Designing a minibinder against TonB

The target is the energy transducer TonB from Gemmatimonas sp., possibly a single domain of it.

Target sequence: MPDERPQMLNDDLPFRYPVAMYQRKVQGNVILRLFVDADGRVVPDSIRIAEPSGHAALDSAALAGASQLRFRPARLRGTPMAVVLRYPVHFRHPQGAPLPADSL

Starting binder sequence: DEEEYEEDGEIIIDITKKPDESRDAFLRRVEEVLERAARLEREGKVKSADLVIRRRKVGDRYVLSMRLIIRLR

Predicted structure:
């Protein structure tokens, strides 16, 4: 097991909120399962939805952006190593009602 | 602040909240820009339209920014 978790490096998250969903204030969380290699890159063929949002358009947007994530890799005693990561993608409208998970 | 350009069949519109602008006023400007995409969509000219919520660094603080990406047919 690593002793340092991966840390996301992107300035802008690569997740595109479909305008139709945004205008309807449709929100959701997509939990992705990603393989992050020792260079901090997501292996594209490894990307899976672990927990869908309940909205196919949001799920698709999360999948489409996931390969653009960049990480400082996980480490064990200073040595970079690959890890499987559960990564939450949050689609939140600025005027939307809080989701139950957000209140916790 | 609004910047617009076209690249490879996409219209890109970046909208950044001003320091003295309220959050509500910024969101109204965003909605006005989204109406532009809606008009193109009603005309059958839009393949897809997407928003990216961005943070831009200004001094020691981050400000809210929106990028609208309109892919044309």
């Amino acid at each position: 097991m690593p002793d340092e978790r991966p840390q996301m490096l992107n300035d802008d998250l690569p997740f595109r909120y479909p305008v139709a969903m945004y205008q309807r204030k449709v929100q959701g969380n997509v939990i992705l399962r990603l393989f992050v290699d020792a260079d901090g890159r997501v292996v594209p063929d490894s990307i899976r939805i672990a927990e869908p949002s309940g909205h196919a358009a949001l799920d698709s947007a999360a999948l489409a952006g996931a390969s653009q994530l960049r990480f400082r890799p996980a480490r064990l005693r200073g040595t970079p190593m690959a890890v499987v990561l559960r990564y939450p993608v949050h689609f939140r409208h600025p005027q939307g009602a809080p989701l139950p998970a957000d209140s916790l | 602040d609004e910047e617009e350009y076209e690249e490879d069949g996409e219209i890109i519109i970046d909208i950044t909240k001003k320091p003295d602008e309220s959050r509500d006023a910024f969101l109204r400007r965003v909605e006005e820009v989204l109406e532009r995409a809606a008009r193109l969509e009603r005309e059958g000219k839009v393949k897809s339209a997407d928003l990216v919520i961005r943070r831009r660094k200004v001094g020691d603080r981050y400000v809210l920014s929106m990028r609208l990406i309109i892919r044309l047919r």

Nothing here was measured in a laboratory: all structures and all effects on binding are computed predictions.

Problem: What happens when the starting binder takes two substitutions, leucine 34 to lysine in helix 1 and aspartate 50 to tyrosine in strand 3?

Solution: The pair is predicted to be severely damaging. Leu34 originally rests against the target's Val19 and Tyr22, and Asp50 against its Arg16. The variant has no reliable placement on the target, so its contacts are unknown. A charged lysine may suit that hydrophobic patch poorly, but Tyr50 could also be responsible. The starting design remains the running best.

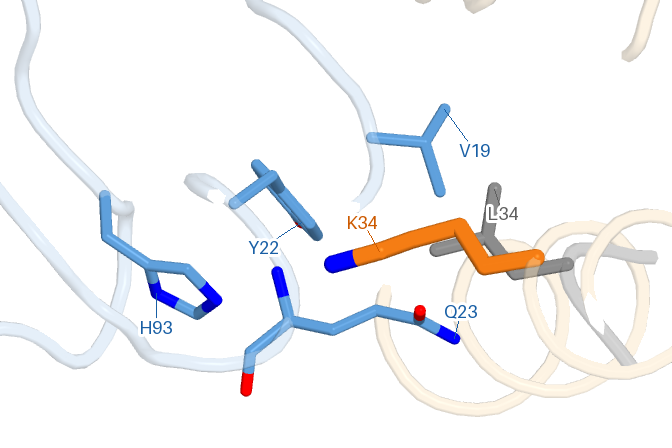
Leucine 34 to lysine, overlaid on the earlier pose near the target's Val19, Tyr22, Gln23 and His93, with the old side chain gray, the new one orange and target residues blue. Only one of the repeated predictions is pictured each time, with dashes for its possible hydrogen bonds; some don't hold up in repeat predictions, and the text doesn't count them.

Problem: How does the binder fare with leucine 34 to glutamine, plus arginine 71 to isoleucine in strand 4?

Solution: This variant is also predicted to be strongly damaging, and its binding position is uncertain. Arg71 only grazed the target's Arg16, so suspicion falls more on placing a long polar side chain where leucine covered Val19 and Tyr22. The running best stands.

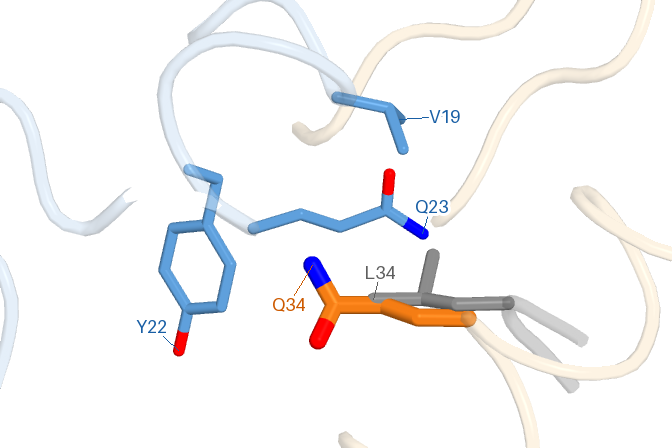
Leucine 34 to glutamine beside the target's Val19, Tyr22 and Gln23.

Problem: What follows from glutamate 31 to glycine and leucine 34 to alanine in helix 1, with leucine 68 to arginine in strand 4?

Solution: The combination is predicted to be very damaging and is dropped. No dependable complex emerges. Glu31 and Leu68 had only marginal target contacts, so their replacements may act through the binder's fold: glycine tends to weaken helices, and arginine puts a charge in place of a hydrophobic group. The share due to Ala34 cannot be separated.

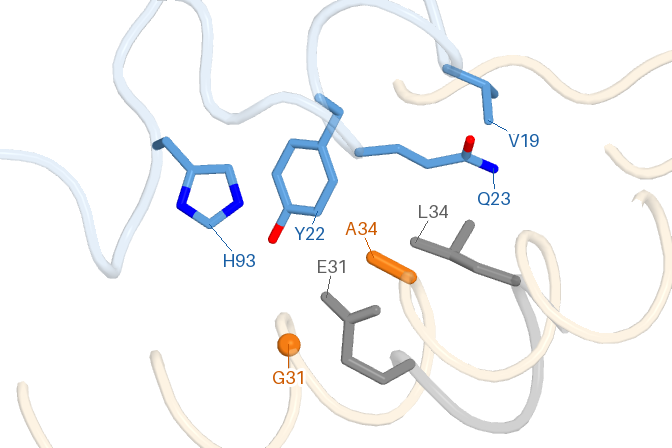
Leucine 34 to alanine and glutamate 31 to glycine near the target's Val19, Tyr22, Gln23 and His93.

Problem: What is the effect of leucine 51 to isoleucine and isoleucine 53 to proline in strand 3, with methionine 66 to arginine in strand 4?

Solution: The set is predicted to be damaging and is not kept. Ile51 preserves the backbone hydrogen bond to the target's Tyr17 and the contact with Tyr22, and adds packing against Tyr17. Pro53 meets the target's Leu13, but Arg66 loses methionine's contact with Tyr22. The binder's Arg23 and Leu27 also lose packing on the target's Pro94 and Gln95, respectively. Proline, which lacks a backbone NH, may distort the strand.

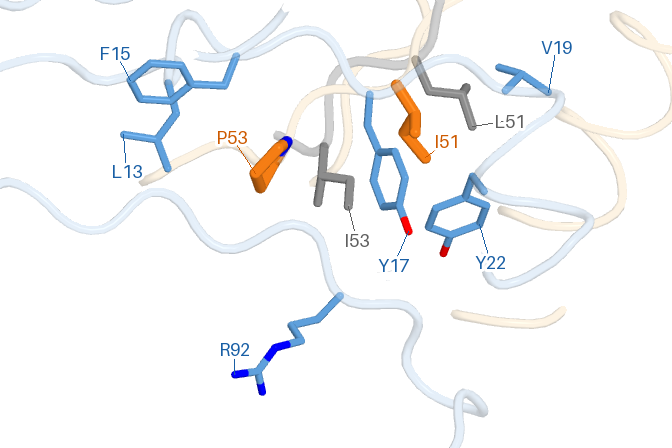
Leucine 51 to isoleucine and isoleucine 53 to proline near the target's Leu13, Tyr17 and Tyr22.

Problem: How do leucine 34 to threonine and, in strand 3, arginine 54 to lysine compare with the running best?

Solution: They are predicted to be tolerated, with about the same result, so the running best is unchanged. Compact Thr34 still touches the target's Val19 and Tyr22, and adds packing and a backbone hydrogen bond with Gln23. The binder's Val30 settles against Tyr22. Lys54 stays beside the target's Asp12 but loses arginine's salt bridge, so gains and losses may cancel.

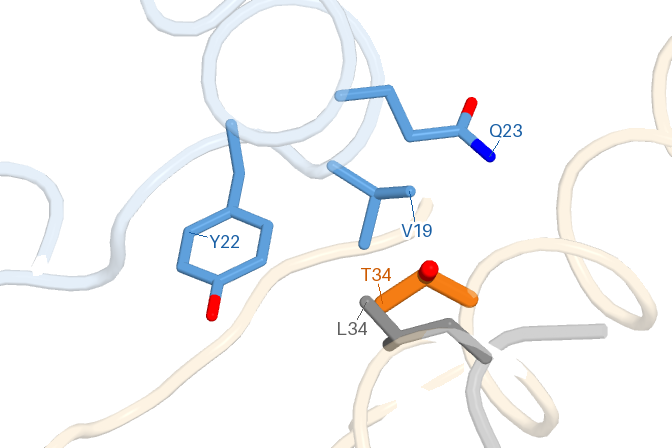
Leucine 34 to threonine beside the target's Val19, Tyr22 and Gln23.

Problem: What comes of valine 30 to glutamate in helix 1, together with arginine 54 to serine?

Solution: The prediction is that they are highly damaging, and neither is retained. The variant cannot be placed with confidence. Serine cannot replace the salt bridge to the target's Asp12, but that bridge was also absent in the tolerated Lys54 variant. Losing the positive charge altogether, or bringing an acid near the target's Tyr22, may matter more.

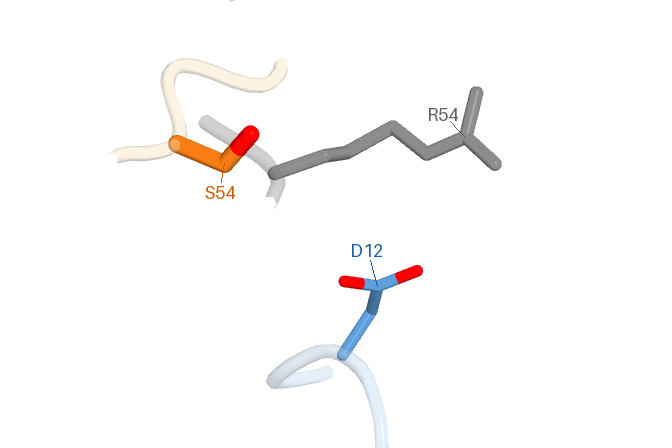
Arginine 54 to serine beside the target's Asp12.

Problem: What happens when strand 3 takes aspartate 50 to threonine, leucine 51 to isoleucine and arginine 55 to lysine?

Solution: The trio is predicted to be advantageous and becomes the running best. Thr50 keeps contact with the target's Arg16 and adds Tyr17. Ile51 retains its backbone hydrogen bond to Tyr17 and now packs against Tyr17 and Val19 as well as Tyr22, which the binder's Val30 also meets. Lys55 gives up a faint contact with the target's Asp12. Threonine and isoleucine are beta-branched and favor strands, so they may steady this edge while filling it out.

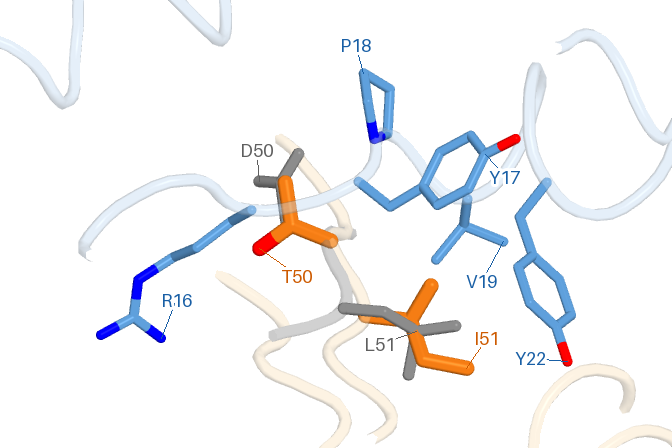
Leucine 51 to isoleucine and aspartate 50 to threonine along the target's Arg16, Tyr17, Val19 and Tyr22.

Problem: How does helix 1 respond to arginine 23 to phenylalanine and leucine 27 to isoleucine?

Solution: The variant is predicted to be severely damaging and is set aside. Both new side chains lie against the target's Pro94 and Gln95, but phenylalanine cannot make the hydrogen bond that Arg23 gave to the backbone of Pro94. That loss is a plausible cause, although isoleucine also suits a helix less well than leucine.

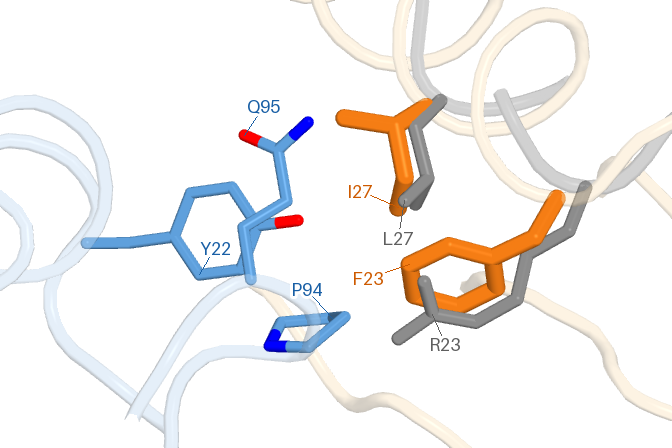
Leucine 27 to isoleucine and arginine 23 to phenylalanine near the target's Tyr22, Pro94 and Gln95.

Problem: What results from alanine 49 to asparagine and threonine 50 to isoleucine in strand 3, with leucine 68 to valine?

Solution: Together they are predicted to be strongly damaging, and the running best holds. The modelled complex is too uncertain to read. Ala49 had touched the target's Val19 and formed a backbone hydrogen bond with it. With the chains so close, a larger side chain may not fit, though the other two substitutions could contribute.

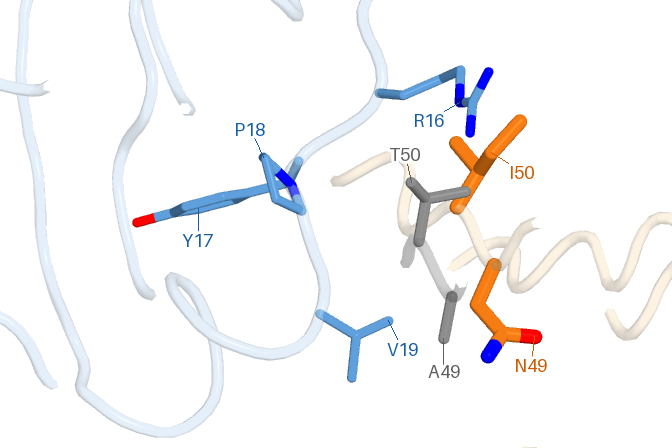
Threonine 50 to isoleucine and alanine 49 to asparagine along the target's Arg16, Tyr17, Pro18 and Val19.

Problem: What do leucine 27 to glutamate, valine 30 to leucine and arginine 54 to glutamate do?

Solution: They are predicted to be very damaging and are discarded. No trustworthy pose is found. Glu27 puts a charge where leucine covered the target's Pro94 and Gln95, Leu30 adds bulk near its Tyr22, and Glu54 could repel its Asp12. Any of these might explain the result.

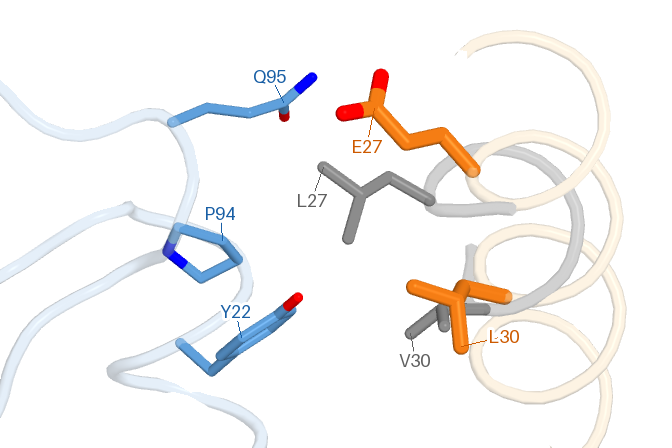
Leucine 27 to glutamate and valine 30 to leucine, overlaid on the earlier pose near the target's Tyr22, Pro94 and Gln95.

Problem: What is the outcome of glutamate 31 to aspartate and alanine 38 to leucine, both in helix 1?

Solution: This pair is predicted to be advantageous, giving a new running best. Ala38 had no consistent target contact, whereas the longer leucine reaches the target's Val19 and Gln23. Asp31, like the glutamate before it, only brushes Tyr22. The added hydrophobic packing is the likelier source of the gain.

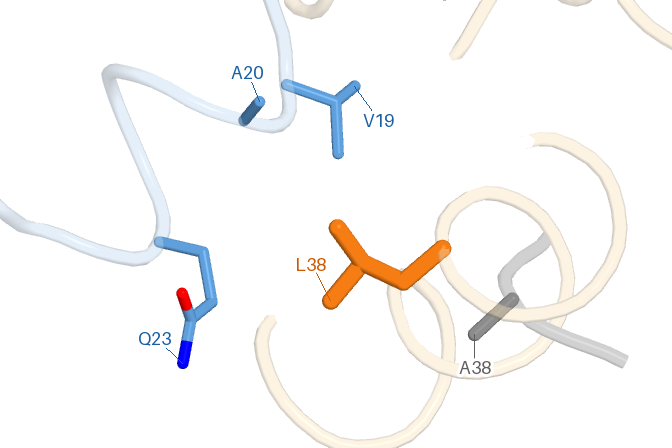
Alanine 38 to leucine beside the target's Val19, Ala20 and Gln23.

Problem: How does the binder fare with leucine 38 to glutamine and, in strand 3, valine 52 to isoleucine?

Solution: The change is predicted to be damaging and is not carried forward. Gln38 touches and hydrogen bonds to the target's Gln23 but loses Val19, while Ile52 meets Arg16 just as valine did. An exposed hydrogen bond, which competes with water, seems a poor trade for hydrophobic contact.

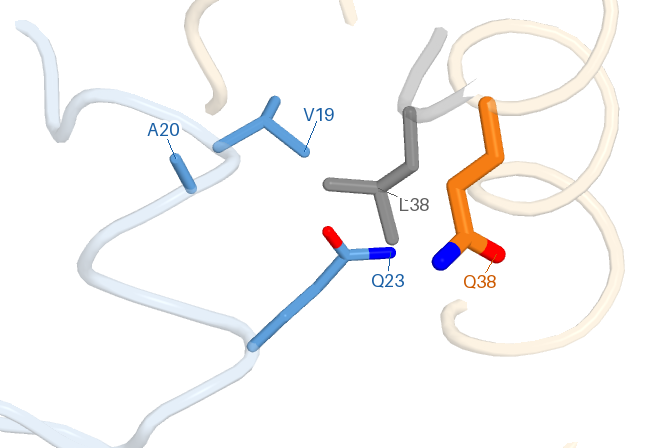
Leucine 38 to glutamine beside the target's Val19, Ala20 and Gln23.

Problem: What follows from arginine 23 to tyrosine and alanine 49 to valine?

Solution: The variant is predicted to be highly damaging, leaving the running best in place. Tyr23 loses both the hydrogen bond and the packing with the target's Pro94. Val49 still touches the target's Val19, but their backbone hydrogen bond is gone. Contact with the target's Tyr17 shifts from the binder's Thr50 to Ile53, suggesting that valine's bulk displaces the strand.

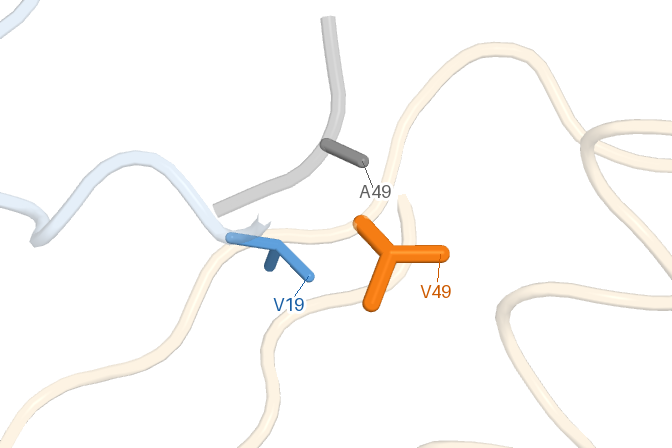
Alanine 49 to valine beside the target's Val19.

Problem: What is the effect of leucine 38 to valine with arginine 54 to glutamate?

Solution: These substitutions are predicted to be damaging, and both are dropped. The shorter Val38 loses the target's Val19 and hardly reaches Gln23. Glu54 replaces the salt bridge to the target's Asp12 with two negative charges close together. Lost reach and repulsion probably both count.

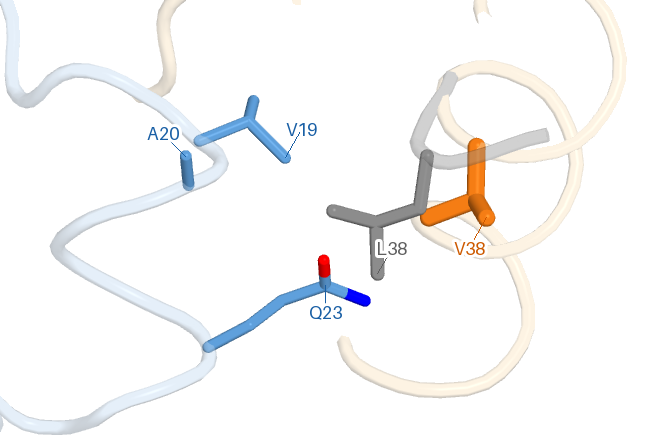
Leucine 38 to valine beside the target's Val19, Ala20 and Gln23.

Problem: What happens with leucine 34 to alanine and leucine 68 to isoleucine?

Solution: The combination is predicted to be advantageous and becomes the running best. Ala34 exchanges leucine's contacts with the target's Val19 and Tyr22 for one with Gln23, and Ile68 loses a slight touch on Val19. Elsewhere the binder's Glu35 gains a hydrogen bond to Gln23, Leu38 reaches the target's Ala20, and Ile53 meets its Tyr17. A small residue may let the helix settle closer. Ala34 appeared earlier in a damaging variant with Gly31 and Arg68, before Leu38 was present, so its value seems to depend on its neighbors.

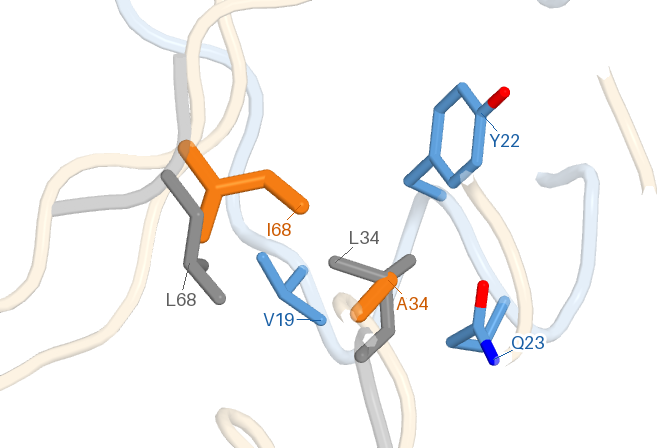
Leucine 34 to alanine and leucine 68 to isoleucine near the target's Val19, Tyr22 and Gln23.

Problem: What comes of glutamate 10 to glutamine in strand 2, with alanine 49 to isoleucine?

Solution: The pair is predicted to be severely damaging and is not adopted. Its position on the target is unresolved. Neutral glutamine cannot keep the salt bridge from Glu10 to the target's Arg16, and isoleucine may crowd the backbone pairing with the target's Val19.

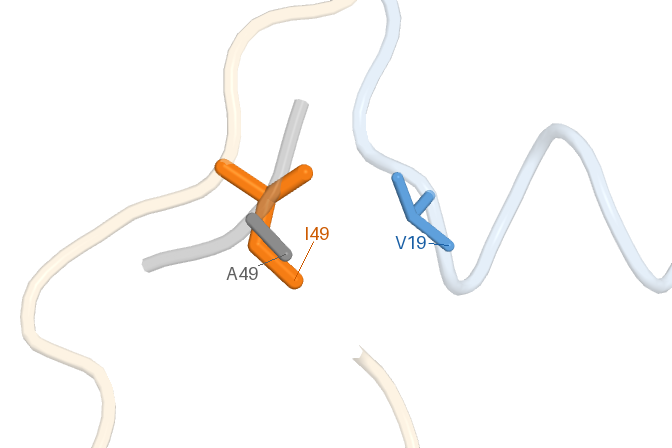
Alanine 49 to isoleucine, overlaid on the earlier pose beside the target's Val19.

Problem: How do alanine 34 to methionine, alanine 49 to leucine and isoleucine 53 to leucine fare?

Solution: They are predicted to be strongly damaging, so the running best stays. No credible arrangement of the complex appears. Both alanines sat directly against the target, at Gln23 and Val19 respectively, where extra bulk may not fit. Leu53 also reshapes a side chain that packed against the target's Tyr17 and Pro94.

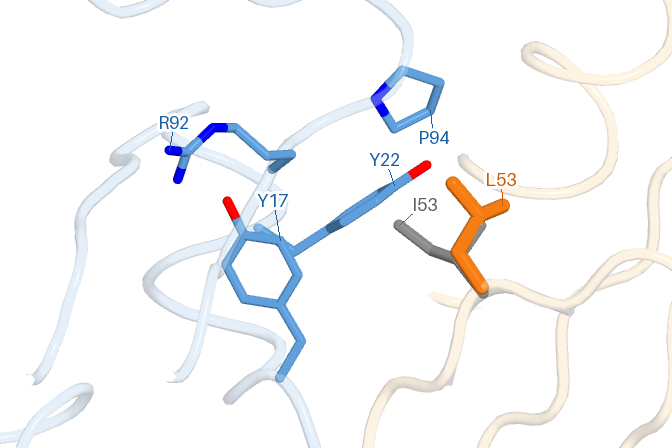
Isoleucine 53 to leucine, overlaid on the earlier pose among the target's Tyr17, Tyr22, Arg92 and Pro94.

Problem: What results from alanine 34 to histidine and isoleucine 53 to glutamine?

Solution: This variant is predicted to be very damaging and is left behind. Again its placement is unreliable. Histidine's ring may crowd the target's Gln23, while glutamine brings a polar amide to the hydrophobic site by the target's Tyr17 and Pro94.

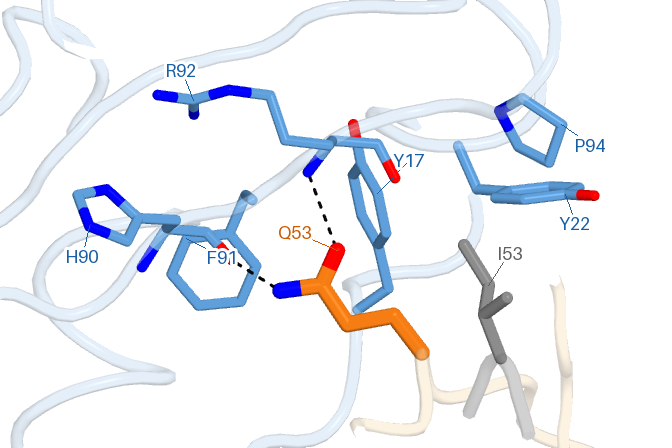
Isoleucine 53 to glutamine among the target's Tyr17, Tyr22, Arg92 and Pro94.

The best design overall carries Asp31, Ala34, Leu38, Thr50, Ile51, Lys55 and Ile68. It is predicted to be far better than the start, with a confidently modelled interface.

Final binder sequence: DEEEYEEDGEIIIDITKKPDESRDAFLRRVDEVAERALRLEREGKVKSATIVIRKRKVGDRYVLSMRIIIRLR

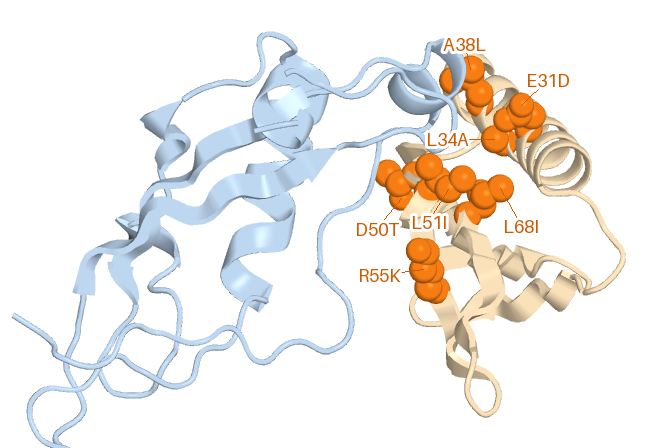
The final complex, with the target pale blue, the binder pale orange and side chains that differ from the start as orange spheres.

The predictions favor a binder strand whose backbone pairs with the target's Tyr17 and Val19, with alanine at 49, beta-branched Thr50 and Ile51, and hydrophobic Ile53 against the target's Tyr17 and Pro94. Nearby, the binder's Met66 covers Tyr22 and Pro94, while Val52 and Ile69 rest on Arg16. Charges are best complementary, with the binder's Glu10 facing Arg16 and its Arg54 facing Asp12.

On helix 1, they favor Arg23 and Leu27 against the target's Pro94, and a long hydrophobic residue at 38. With that leucine present, a small residue is preferred at 34, and Asp31 and Glu35 hydrogen bond to the target's Gln23.

They disfavor anything larger than alanine at 49, aromatic rings at 23, long polar side chains at 34, proline or glutamine at 53, and an acid at 54. Every variant combined several substitutions, so each of these preferences is an inference.